# Designing a minibinder for a mycobacterial glutamine amidotransferase

The target is a Mycobacterium protein of the class-I glutamine amidotransferase family, possibly a single domain of it.

Target sequence: MPTLGTCGGYQHIVLEFARNVLGFKDAEHAEYDPYGSVLFISLLTCSLAGRTMPVNPQPGSLAAQCYGKRRIYENYYCNFGLNETYRPALEAAGLRVTGVDDHEEARVLELADHPYYIATLFVPQSRSIVEEPHPLVTQLLSAAARKRAAQHGQRRAGLRRAIPQ

Starting 70-residue binder: QSFDDPELRADIEKRYKKLLKGELSPDEIAELANPILQYARHQGSSSGLIILHSDAPDSDDYPLDLYNRQ

Here is the predicted structure of the unmutated complex.
């Protein structure tokens, strides 16, 4: 399913992946359990809450395709993000960092081999009042339309079997 | 507690179901983007998961999962 996770949703995606894909059943959020032994989500080096900050999408990523720019600006509401110690483990298992700040710290994650699965630490919702459509949400919707059109085209071609997910 | 906006919620559902039927142009798809963000914001959180269901366009279930983490 096309999925966009934002801020706390980004953090939730990281924790669920750590627990259910990587097998770290004790993976935890430093805000909820600061003494946990396996903190996949930890306090950021600098507070981002209430700030507009640059983000640099990785060339060739879905995020880069959505924005059409190498450098974008987005708003943040949280002070917790990916603990960079665990980035290699996440990426090896297919949850890739595809956007970073100017210090190379993770800000955007994408699930490998998925048509649209993006997690952002920043908050696209804060731009809901500007006139320009948000490119991440535009492409989220386009991904849903493409998925449905492929299923419908298969049915119109007389395919009676279950459509692969 | 966020303001519940039933008119916005219903408008999004109507337009998304048209999208699944192939009835929206590219411009109309783009115009749905910020209403979705506005609805997510009205749920009282700037954070969450936005999951689009595409398998049952005529279901009575709301086609967007919005998980709001407080």
């Amino acid at each position: 399913m096309p999925t966009l996770g934002t801020c706390g949703g980004y953090q939730h995606i990281v924790l669920e992946f750590a627990r259910n894909v990587l097998g770290f059943k004790d993976a935890e959020h430093a805000e909820y359990d600061p003494y946990g032994s396996v903190l996949f989500i930890s306090l950021l080096t600098c507070s981002l809450a209430g700030r507009t900050m640059p983000v640099n999408p990785q060339p060739g990523s879905l995020a880069a395709q959505c924005y059409g720019k190498r450098r974008i600006y987005e708003n943040y509401y949280c002070n917790f993000g990916l603990n960079e110690t665990y980035r290699p483990a996440l990426e090896a298992a297919g949850l890739r960092v595809t956007g970073v700040d100017d210090h190379e710290e993770a800000r955007v994650l994408e699930l490998a081999d998925h048509p649209y699965y993006i997690a952002t630490l920043f908050v696209p919702q804060s731009r809901s009042i500007v006139e320009e459509p948000h490119p991440l949400v535009t492409q989220l919707l386009s991904a849903a339309a493409r998925k449905r059109a492929a299923q419908h085209g298969q049915r119109r071609a007389g395919l009676r079997r279950a459509i692969p997910q | 507690q966020s303001f519940d906006d039933p008119e916005l919620r219903a408008d999004i559902e109507k337009r998304y179901k048209k999208l699944l039927k192939g009835e929206l142009s590219p411009d109309e798809i783009a115009e749905l983007a910020n209403p979705i963000l506005q609805y997510a914001r009205h749920q009282g959180s700037s954070s969450g998961l936005i999951i689009l269901h595409s398998d049952a366009p005529d279901s009575d279930d709301y086609p967007l999962d919005l998980y709001n983490r407080q």

The site spans the target's opening strand and nearby helix, a loop around S128 to H134, and a helix bearing V137, L141 and R148. The binder meets it with two helices, a strand and loops. All structures and outcomes here are computed, with no laboratory assay behind them.

Each mutant is compared with the current lead, initially the starting design. Edits always name binder residues.

## I51K

If I introduce I51K, does predicted binding go down?

Result: No, it holds about steady. On the binder's strand, lysine lies against target M1 and T3 as isoleucine does, its long carbon stem probably serving the same purpose. The lead stays.

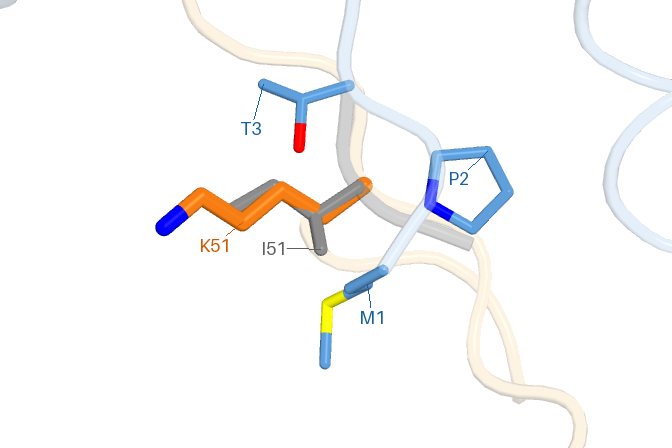
I51K beside target M1, P2 and T3, with the old side chain gray, the new one orange and target residues blue. Only one of the repeated predictions is pictured each time, with dashes for its possible hydrogen bonds; the description keeps to bonds found in a majority of the models.

## L19A, H53P and D55P

Would L19A, H53P and D55P together count as affinity-maturing?

Result: No, predicted affinity erodes sharply, and no reliable binding arrangement emerges. In the lead, first-helix L19 touches target L141 and A145, while loop residues H53 and D55 meet target M1 and form a salt bridge with target K147, respectively. Lost bulk, lost charge or proline's rigidity could each be responsible.

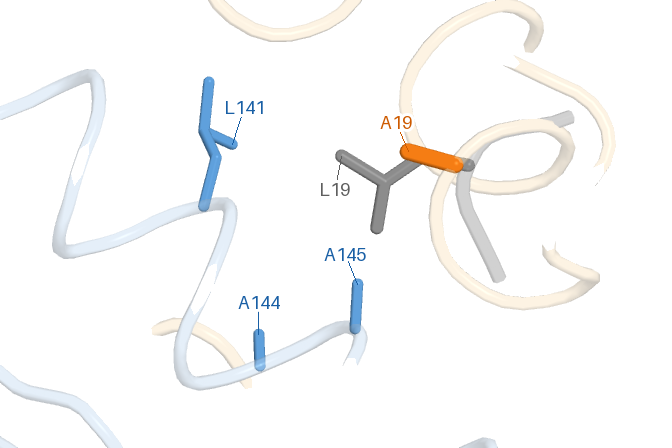
L19A with target L141, A144 and A145.

## N34W, P57Q and R69T

Does the N34W, P57Q, R69T mutant outperform the current lead?

Result: No, it is predicted to underperform badly, and its placement is uncertain. Second-helix N34 normally hydrogen-bonds to the target backbone at V130, E132 and H134, a pattern tryptophan is unlikely to match. Loop contacts from P57 to target R148 and R69 to target G8 are also at stake, so blame cannot be assigned.

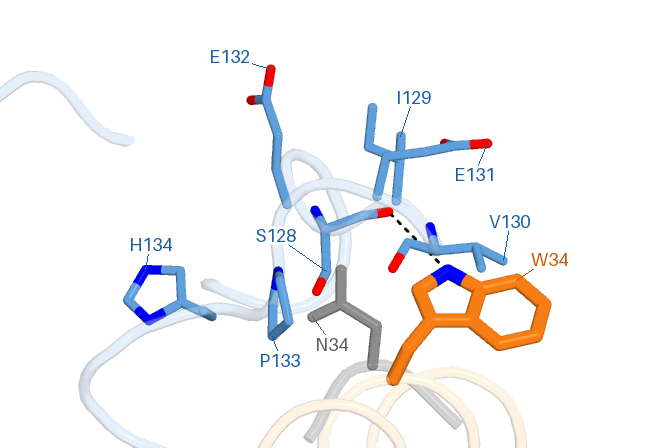
N34W beside the target loop from S128 to H134.

## A30V, N34Q and Q38E

Is predicted binding better after A30V, N34Q and Q38E, or not?

Result: Not. It's far worse. In the second helix, V30 still touches target P133, but Q34 trades its hydrogen bonds for simple contact with target I129 and V130. Glutamine may be too long here. E38, lacking an amide donor, loses the bond to target S128's backbone.

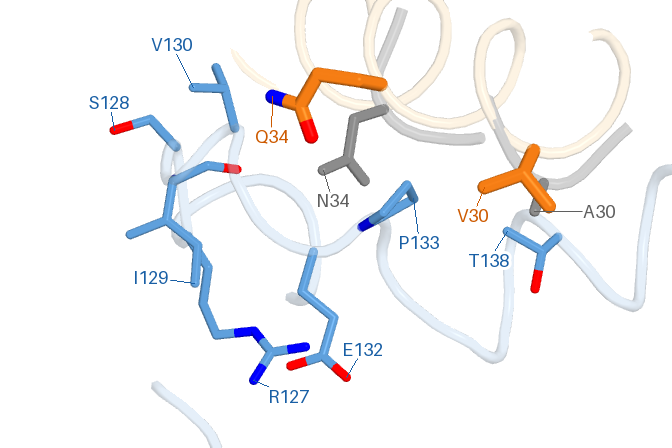
N34Q and A30V near target I129, V130, E132 and P133.

## R69Y

Would you expect R69Y to loosen the binder's hold?

Result: No, the predicted hold tightens. Near the binder's end, arginine touches only target G8. Tyrosine keeps that contact and also rests against target H12 and hydrogen-bonds to it, suggesting that a ring with a hydroxyl suits this histidine. This mutant becomes the current lead.

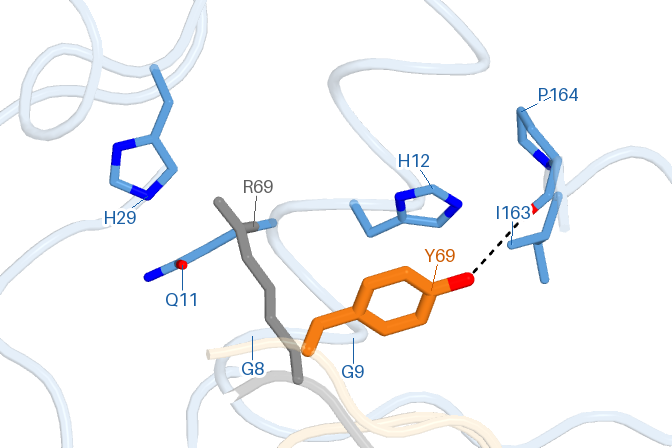
R69Y near target G8, G9 and H12.

## G48M

If I introduce G48M, does predicted binding go down?

Result: Yes, it drops. Methionine preserves the strand's backbone pairing with target T6 and reaches target Q125. However, binder N34 loses its bonds to target E132 and H134, and binder L37 leaves target P124. In this lead, the added bulk may shift the second helix.

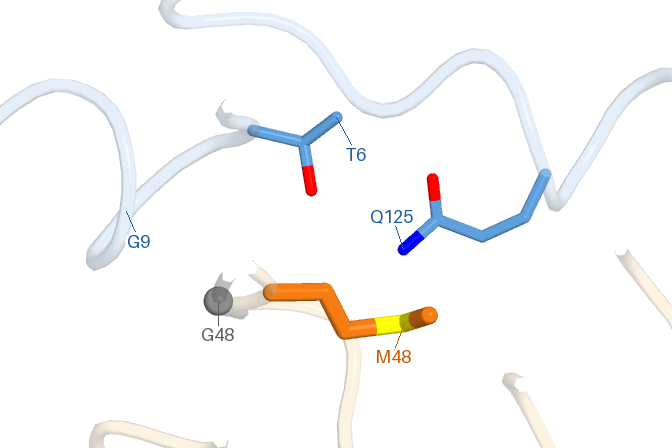
G48M with target T6, G9 and Q125.

## L20M

Would L20M be considered affinity-maturing?

Result: No, predicted affinity erodes. From the first helix, leucine touches target R148, and methionine extends to A144 and A145 too. Binder Y16 meanwhile loses target A144, so the longer side chain may simply displace a neighbor.

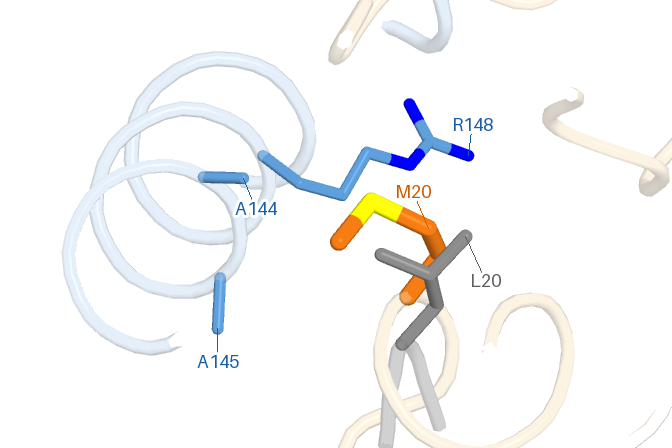
L20M against target A144, A145 and R148.

## G48M, I51K and L52A

Does the G48M, I51K, L52A mutant outperform the current lead?

Result: Yes, it is predicted to outperform, and all three strand edits carry forward. M48 reaches target Q125, and K51 keeps target M1. A52 gives up leucine's contacts with target L140, L141 and A144, but stays paired with P2. Since G48M alone hurts and I51K alone is neutral in the starting design, the smaller alanine may let the strand accommodate methionine, though L52A is not tested separately.

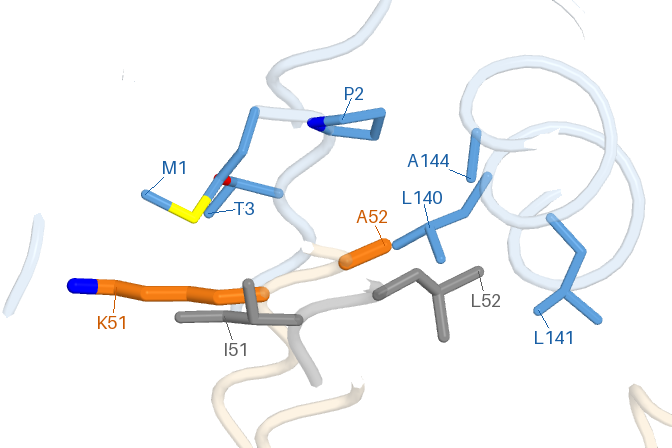
L52A and I51K near target M1, P2, T3, L140, L141 and A144.

## L20M, K21S and A40V

Is predicted binding better after L20M, K21S and A40V, or not?

Result: Not. It's worse. M20 adds target A144 to its R148 contact, while binder Y16 and L19 both lose A144. Second-helix V40 touches target Q125 as alanine does, and position 21 has no lasting target contact in either form.

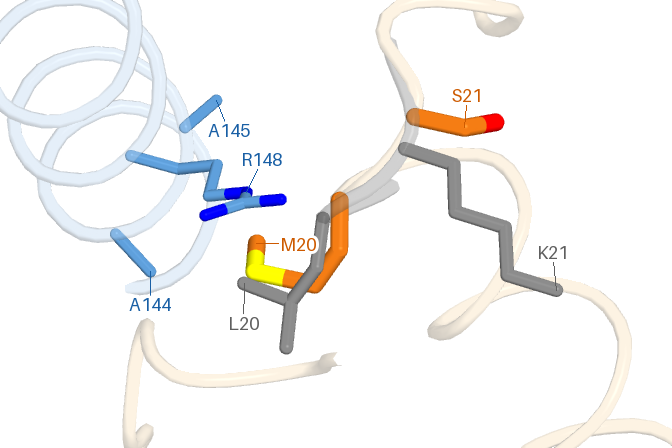
L20M and K21S near target A144, A145 and R148.

## L32P, A33L and S46V

Would you expect L32P, A33L and S46V to loosen the hold?

Result: Yes, the predicted hold loosens greatly. Positions 32 and 33 lose touch with target L141 and V137, respectively. Proline may distort the second helix, and leucine may not fit alanine's space. In the loop, V46 retains serine's contacts with target T6, Y77, V123 and Q125, making the helix edits likelier causes.

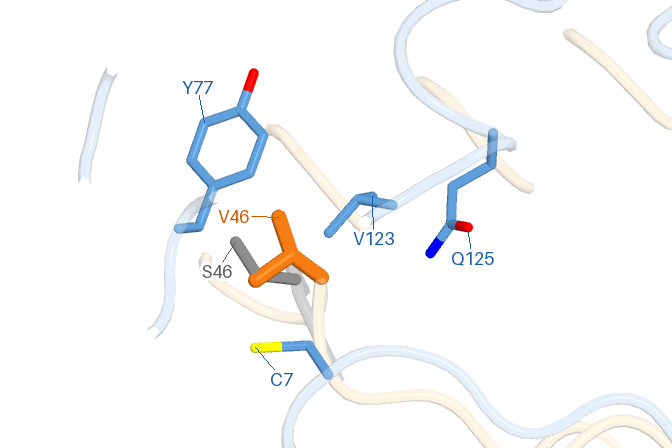
S46V among target C7, Y77, V123 and Q125.

## L20M with the edited strand

If I introduce only L20M into this lead, does predicted binding go down?

Result: Yes, it drops. Methionine again spreads from target R148 to A144 and A145, while binder Y16 and L19 lose A144. The extra reach appears to redistribute contact without improving it.

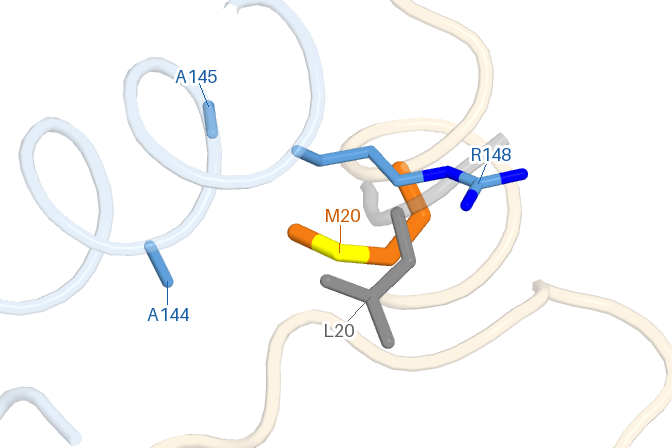
L20M beside target A144, A145 and R148.

## L20M, A40V and Q43N

Would L20M, A40V and Q43N together count as affinity-maturing?

Result: Yes, predicted affinity matures, making this the current lead. M20 spans target A144, A145 and R148, and V40 stays against target Q125. Second-helix position 43 makes no lasting target contact before or after. Along the strand, binder L49 regains target G9, and K51 hydrogen-bonds to target T3. The edited residues' contacts do not explain the gain, and L20M and A40V also appear in the weaker K21S mutant.

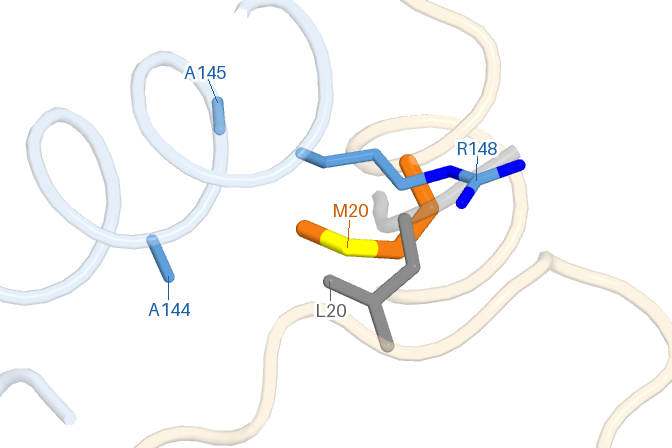
L20M facing target A144, A145 and R148.

## I36E, S47L and M48H

Does the I36E, S47L, M48H mutant outperform the current lead?

Result: No, it is predicted to underperform severely, with no dependable bound structure. Second-helix I36 normally meets target V137 and L141, a greasy patch that probably disfavors glutamate's charge. S47 hydrogen-bonds to target G8's backbone and M48 pairs with target T6, so those edits may also contribute.

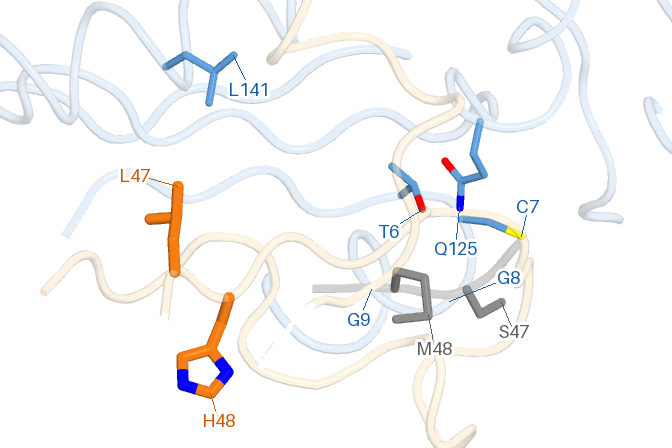
S47L and M48H, laid onto the earlier design's pose, near target T6, C7, G8, G9 and Q125.

## Y69R

Is predicted binding better after Y69R, or not?

Result: Not. It's far worse. The restored arginine finds no stable partner, and tyrosine's contact and hydrogen bond with target H12 disappear. Binder K51 also loses its bond to target T3. Both directions of this swap favor tyrosine.

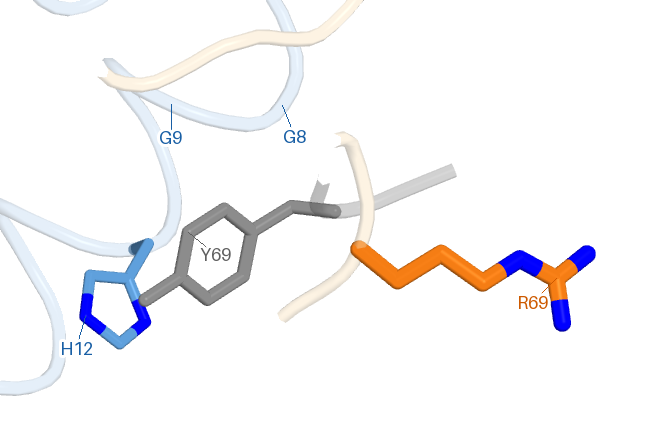
Y69R near target G8, G9 and H12.

## M20Y, S47L and H53V

Would you expect M20Y, S47L and H53V to loosen the hold?

Result: Yes, the predicted hold loosens greatly. Y20 keeps target R148 but leaves A144 and A145. L47 touches target C7 and G8 but, lacking a hydroxyl, loses serine's hydrogen bond to G8. V53 only grazes target M1. Any of these losses could matter.

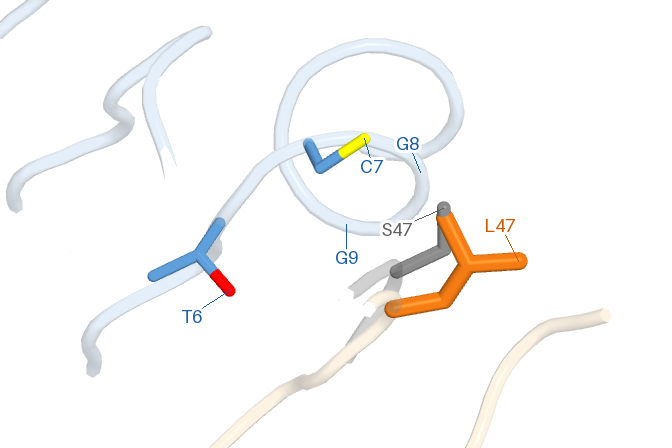
S47L beside target T6, C7, G8 and G9.

## S54T

If I introduce S54T, does predicted binding go down?

Result: Yes, it drops steeply. In the loop after the strand, serine hydrogen-bonds to target A144's backbone. Threonine bonds to target Q151 instead, while still touching K147 and R148. Its extra methyl may disturb a close fit, and farther away binder N34 loses its bond to target E132.

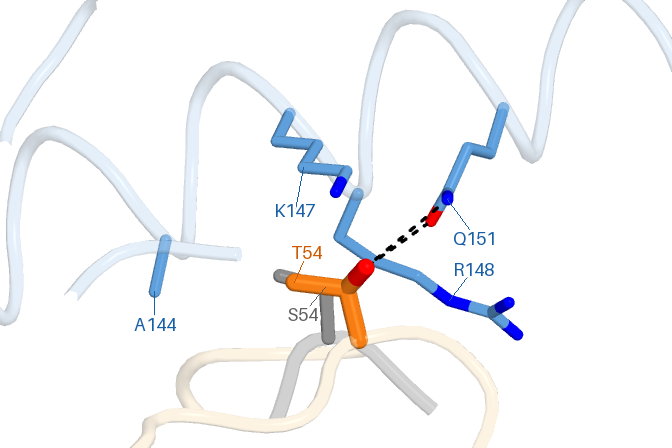
S54T among target A144, K147, R148 and Q151.

## What this target wants

The best design carries L20M, A40V, Q43N, G48M, I51K, L52A and R69Y. It is predicted to bind far better than the start, with a confidently modelled interface.

Final sequence: QSFDDPELRADIEKRYKKLMKGELSPDEIAELANPILQYVRHNGSSSMLIKAHSDAPDSDDYPLDLYNYQ

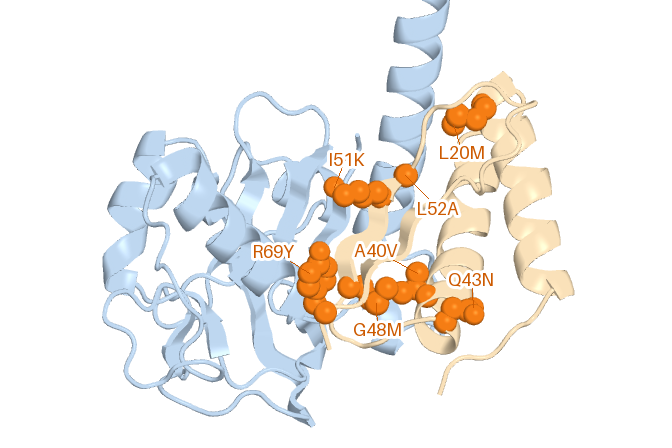
The final complex, with the target pale blue, the binder pale orange and side chains that differ from the start as orange spheres.

The predictions favor a hydrophobic helical face: binder Y16, L19, I29, L32, A33 and I36 cover target V137 and L141, and L37 reaches P124 and H134. Binder residues 48, 50 and 52 pair through their backbones with target T6, L4 and P2, while position 51 accepts isoleucine or lysine.

Around this core, they favor tyrosine at 69 against target H12 and serine at 54 against target A144, both supported by single edits. Short polar N34 and S47 also reach the target backbone, though their evidence comes from combined edits.

They suggest avoiding arginine at 69 and threonine at 54 and, less certainly, proline or charge in the hydrophobic face and larger residues at 33, 34 or 47. Methionines at 20 and 48 depend on context: each lowers predicted binding alone, yet belongs to a combination that raises it.